Fitting a nanobody to a Cache domain

How do you grip a surface that is charged and oily at once? This site, on a Cache domain-containing protein from Actinomycetes, mixes acidic side chains and an arginine with hydrophobic patches and stretches of loop backbone. A binder has to cover the oily parts without leaving the polar groups short of partners.

The target sequence is: MSSDANQLADGIAVVDAFFDGVFAPLEAWMPELERDLRAAQRPLTGPALAELTRAGAFGVLDAGERPLYGAGFCGSAAVVGEGNPLAWWQGADRHLLASSTFGPGQAVIDLARLEWFRVPKQTGEPHIAGPFVDYLCSNEITLTSAIPVVVDGEFWGVACADVLVAGIEESLLPSIRGIAGAALVNAHGRVVVSTDPDRETGDRMRGVGADDSEPGDDALLVVRSARYPFALVAPK

The starting binder, a nanobody (VHH), is: QVQLVETGGGLVQPGGSLRLSCTASGFIFRLHRMTWYRQAPGKQRELVAVITAPAGKTNYTDSVRGRFTISRDNTKNMVYLQMNSLKPEDTAVYYCNVGNSGSWGQGTQVTVSS

Residues are numbered sequentially along each chain, with no antibody numbering scheme. All structures and binding outcomes here are computational predictions, and none has been measured. Each step makes one mutation in the binder and is compared with the best design so far.

What does K57R do in the binder's CDR2 loop? The original lysine only grazes the target's Q122 and T123. The mutation brings a predicted gain and is kept. R57 hydrogen bonds to the backbone of both target residues, probably because arginine's broad guanidinium group offers more donors, over a wider span, than lysine's single amine.

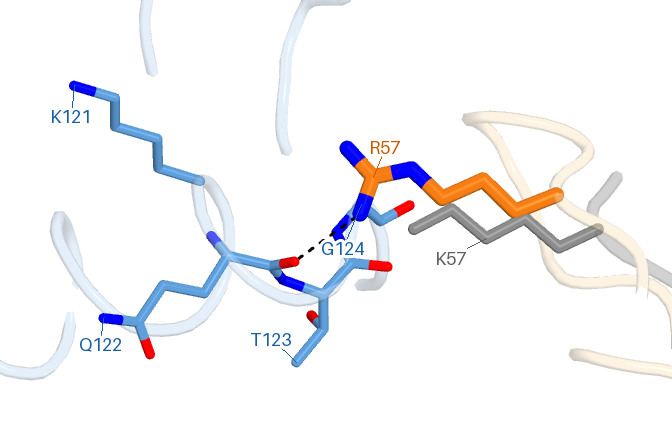
K57R beside target residues K121, Q122, T123 and G124, with the old side chain gray, the new one orange and the target's residues blue. The close-ups each come from a single predicted structure, whose polar contacts are dashed; a bond that most other predictions lack is treated as absent in the text.

How does R33H fare in CDR1? The binder's R33 forms a salt bridge with the target's E125. Histidine comes out far behind in the prediction, and arginine stays. The variant has no reliable pose to inspect, but a shorter, mostly neutral side chain is unlikely to preserve that charge pair.

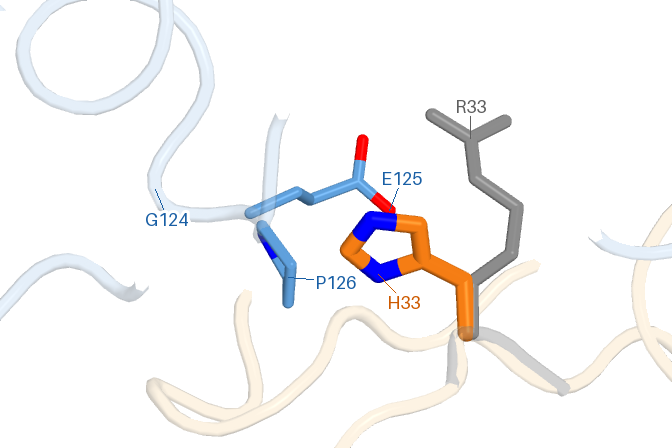
R33H overlaid on the earlier design's pose, with target G124, E125 and P126.

What about H32P, one position earlier? This histidine rests against the target's R227 and Y228. The result is a large predicted loss, so the mutation is dropped. The complex cannot be modelled with confidence. Proline removes the imidazole ring and restricts the backbone, and either change could unsettle CDR1.

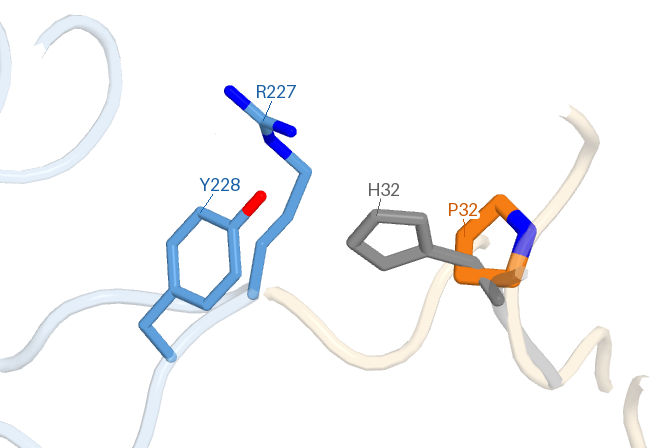
H32P overlaid on the earlier design's pose, with target R227 and Y228.

And H32D, which puts an acid where histidine meets R227 and Y228? It ranks far lower and is discarded, again without a trustworthy pose. Aspartate looks like a natural partner for the target's arginine, but an opposite charge is evidently not enough. The shape of the histidine may matter more.

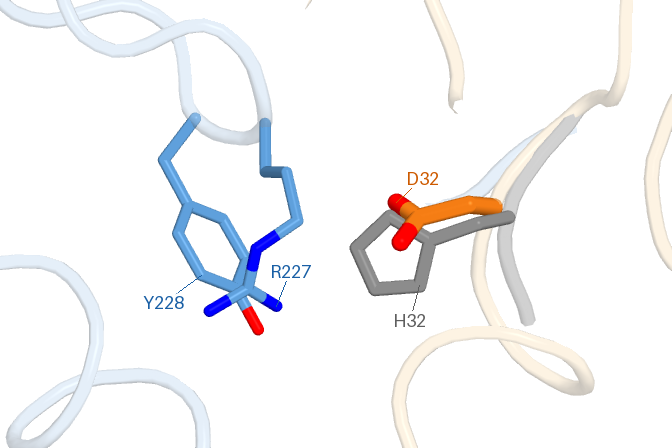
H32D overlaid on the earlier design's pose, with target R227 and Y228.

What happens with G102I in CDR3? The glycine makes only glancing contact with the target's A226. Isoleucine is superior by the score and joins K57R in the best design so far. I102 has no consistent contact with the target, so the contacts do not explain the gain. An effect on the loop's own shape is possible, but that is a guess.

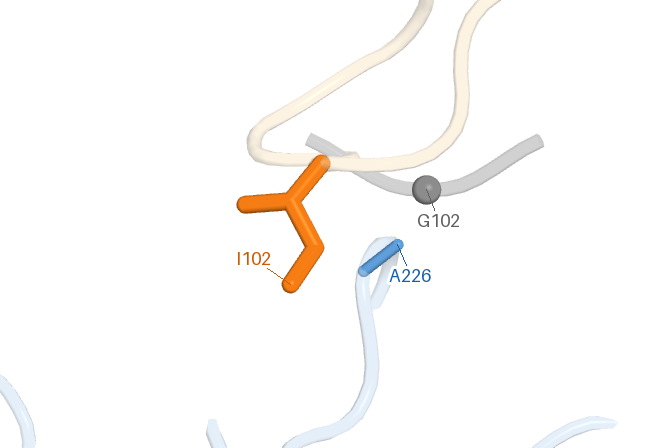
G102I shown with target A226.

How does G26S play out at the start of CDR1? This glycine has no lasting contact with the target. Serine is predicted to be very harmful and is not carried forward. No convincing pose emerges, and there is no lost contact at this position to blame. Glycine can adopt backbone angles that other residues find costly, and the loop may depend on that freedom.

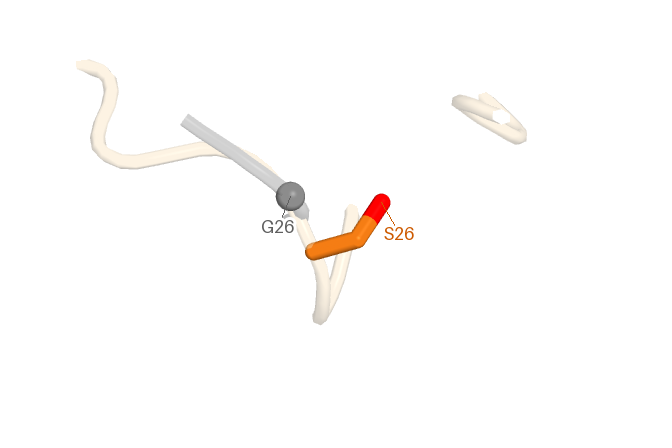
G26S overlaid on the earlier design's pose, with no target residue near enough to draw.

What does R33Y make of the position that pairs with the target's E125? Tyrosine is far inferior by the score, so R33 remains. The binder's placement becomes uncertain, as it does with histidine. Tyrosine can donate a hydrogen bond but carries no positive charge, which suggests that the salt bridge itself is what counts.

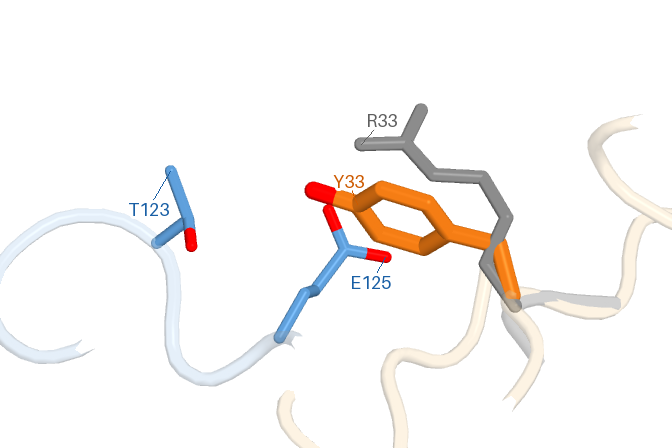
R33Y overlaid on the earlier design's pose, with target T123 and E125.

Back in CDR2, what comes of A55V? The alanine lies against the target's G124, and their backbones share a hydrogen bond. Valine comes out ahead in the prediction and is adopted. It keeps both interactions and also reaches the target's V150. Its extra methyl groups probably help by covering hydrophobic surface that alanine is too short to touch.

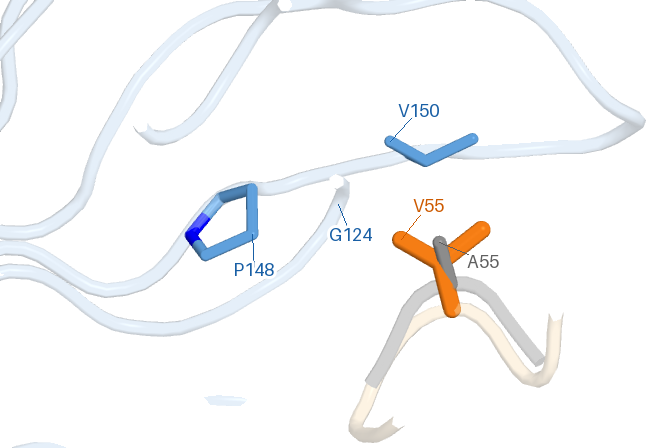
A55V shown with target G124, P148 and V150.

What is the effect of V98I in CDR3? The valine sits against the target's R227. This mutation gives a predicted loss, and valine is retained. I98 still touches R227, but the binder's H32 loses a hydrogen bond that it makes to that arginine in the best design so far. The added carbon may nudge R227 out of position, disturbing a neighbor's interaction.

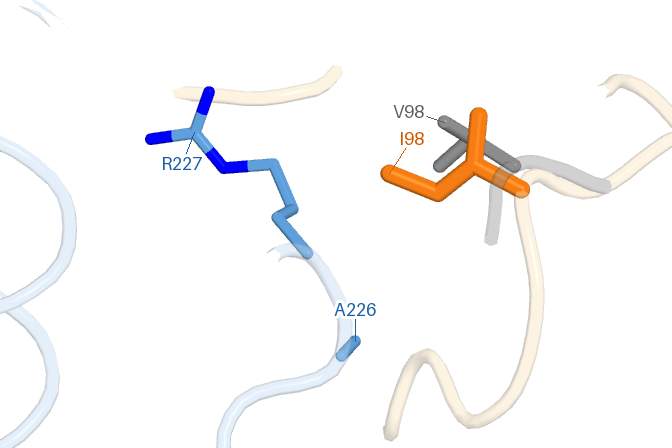
V98I shown with target A226 and R227.

Where does P54F take the design? This CDR2 proline nestles against the target's P126, I147 and P148. Phenylalanine ranks far lower and is set aside. F54 touches P126 and I147 but not P148. Elsewhere in the binder, A53 gains contact and a backbone hydrogen bond with the target's E125, while L31 loses I147 and V55 loses its backbone bond to G124. The ring seems too bulky to fit without displacing its neighbors.

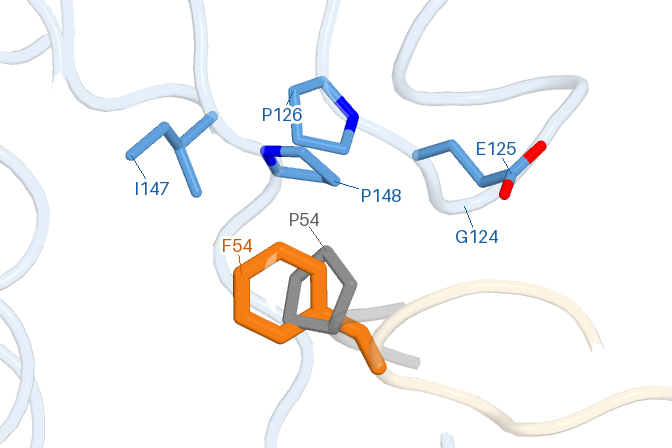
P54F shown with target G124, E125, P126, I147 and P148.

And P54V, replacing the same proline against P126, I147 and P148? Valine is predicted to be helpful and enters the best design so far. V54 contacts P126 and P148, though not I147. As with phenylalanine, the binder's A53 gains its interactions with E125 and V55 loses its bond to G124, so that trade cannot explain the opposite outcomes. The likelier difference is size: compact valine keeps P148 and leaves the binder's L31 in contact with I147.

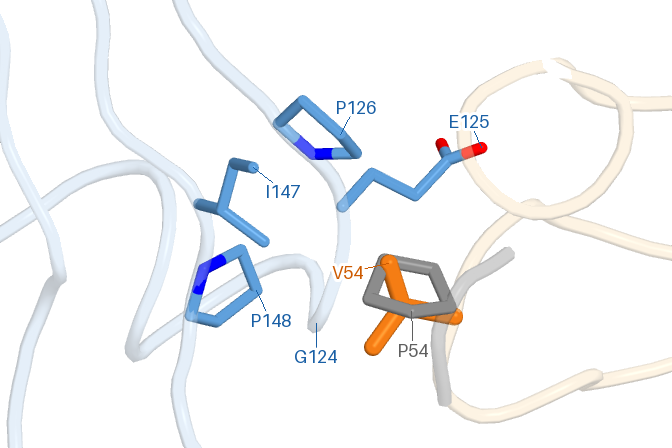
P54V shown with target G124, E125, P126, I147 and P148.

How does the design respond to H32Y? At this point the histidine hydrogen bonds to the target's R227 and lies against both R227 and Y228. Tyrosine produces a large predicted loss and is rejected, with no dependable pose. Since proline and aspartate also fall far behind, the position may need histidine's particular combination of a small ring and well-placed polar atoms.

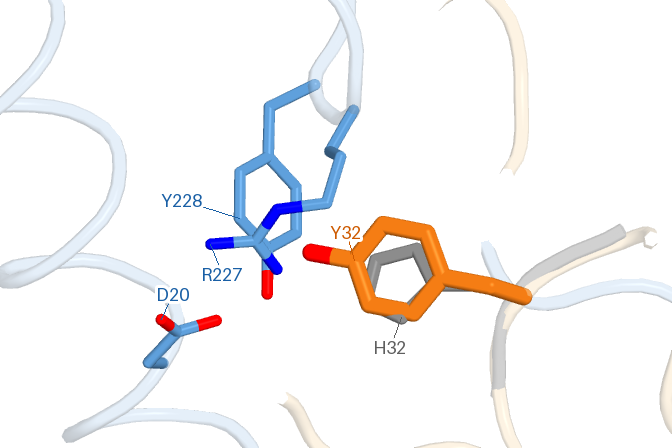
H32Y overlaid on the earlier design's pose, with target D20, R227 and Y228.

What follows from G99D in CDR3? The glycine just brushes the target's A226. Aspartate comes out well behind in the prediction, by a large margin, and glycine stays. D99 does contact the target's R227, and the binder's N100 gains contact with A226. However, H32 loses its hydrogen bond to R227 and V98 no longer touches it. The new acid appears to disrupt a better arrangement around the arginine.

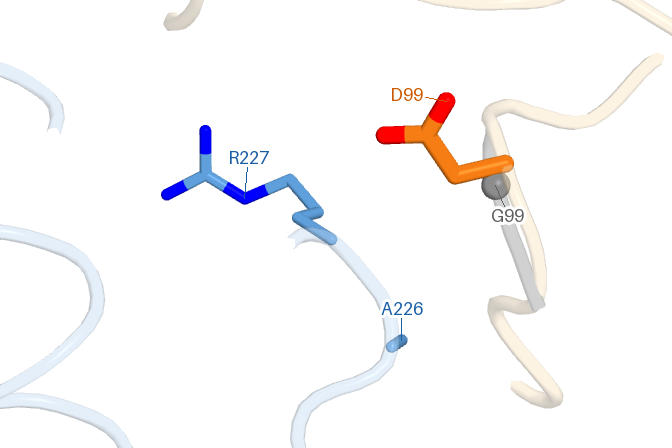
G99D shown with target A226 and R227.

What does R33H do now that G102I/A55V/P54V are also in place? The binder's R33 still forms its salt bridge with the target's E125. Histidine again ranks far lower and is not kept. Once more the pose is unresolved, suggesting that the gains elsewhere cannot make up for losing this charge pair.

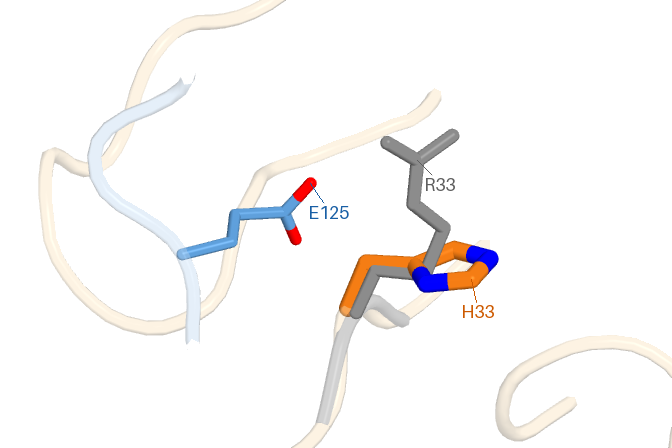
R33H overlaid on the earlier design's pose, with target E125.

How about R30Y in CDR1? This arginine lies along the target's E27 and forms a salt bridge with it. Tyrosine is predicted to be strongly harmful, so arginine is kept. Y30 still touches E27, but the salt bridge is gone. Contact alone seems a poor substitute for a complementary charge.

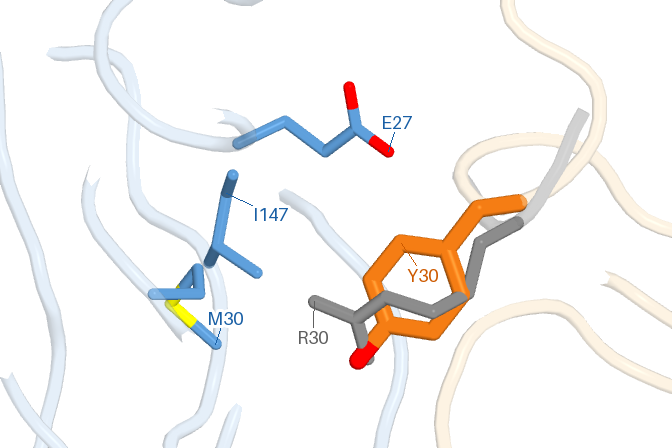
R30Y shown with target E27, M30 and I147.

The best design overall carries K57R/G102I/A55V/P54V. It ranks far above the starting nanobody in the prediction, and its interface is modelled with confidence.

Its sequence is: QVQLVETGGGLVQPGGSLRLSCTASGFIFRLHRMTWYRQAPGKQRELVAVITAVVGRTNYTDSVRGRFTISRDNTKNMVYLQMNSLKPEDTAVYYCNVGNSISWGQGTQVTVSS

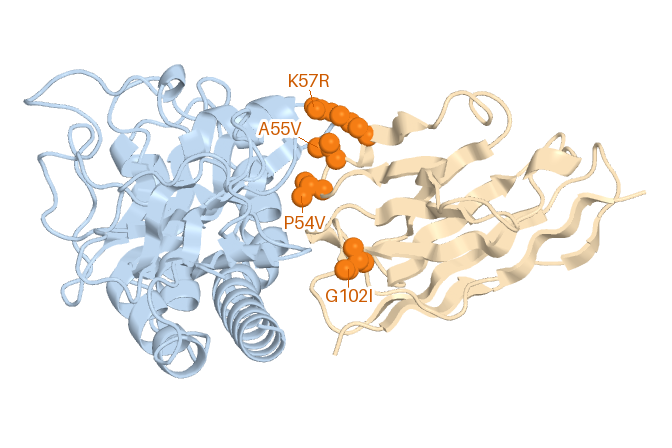
The whole final complex, with the target pale blue, the binder pale orange and the side chains that differ from the start as orange spheres.

So what does this target want? The predictions favor arginines at binder positions 30 and 33, pairing with the target's E27 and E125, and another at 57, reaching the backbone of Q122 and T123. They favor compact hydrophobic side chains in CDR2, with V54 against the target's P126 and P148 and V55 against G124 and V150. The binder's I28 and L31, never varied here, cover the patch around the target's F23. Around the target's R227, the preferred arrangement is the binder's H32 and V98, with glycine at 99. Isoleucine at 102 is also favored, for reasons the contacts leave open.

The predictions argue against trading either CDR1 arginine for an aromatic residue, putting a large ring at 54, or replacing H32 or G26. They also discourage adding bulk or an acid beside the target's R227, where a new side chain can cost an existing hydrogen bond.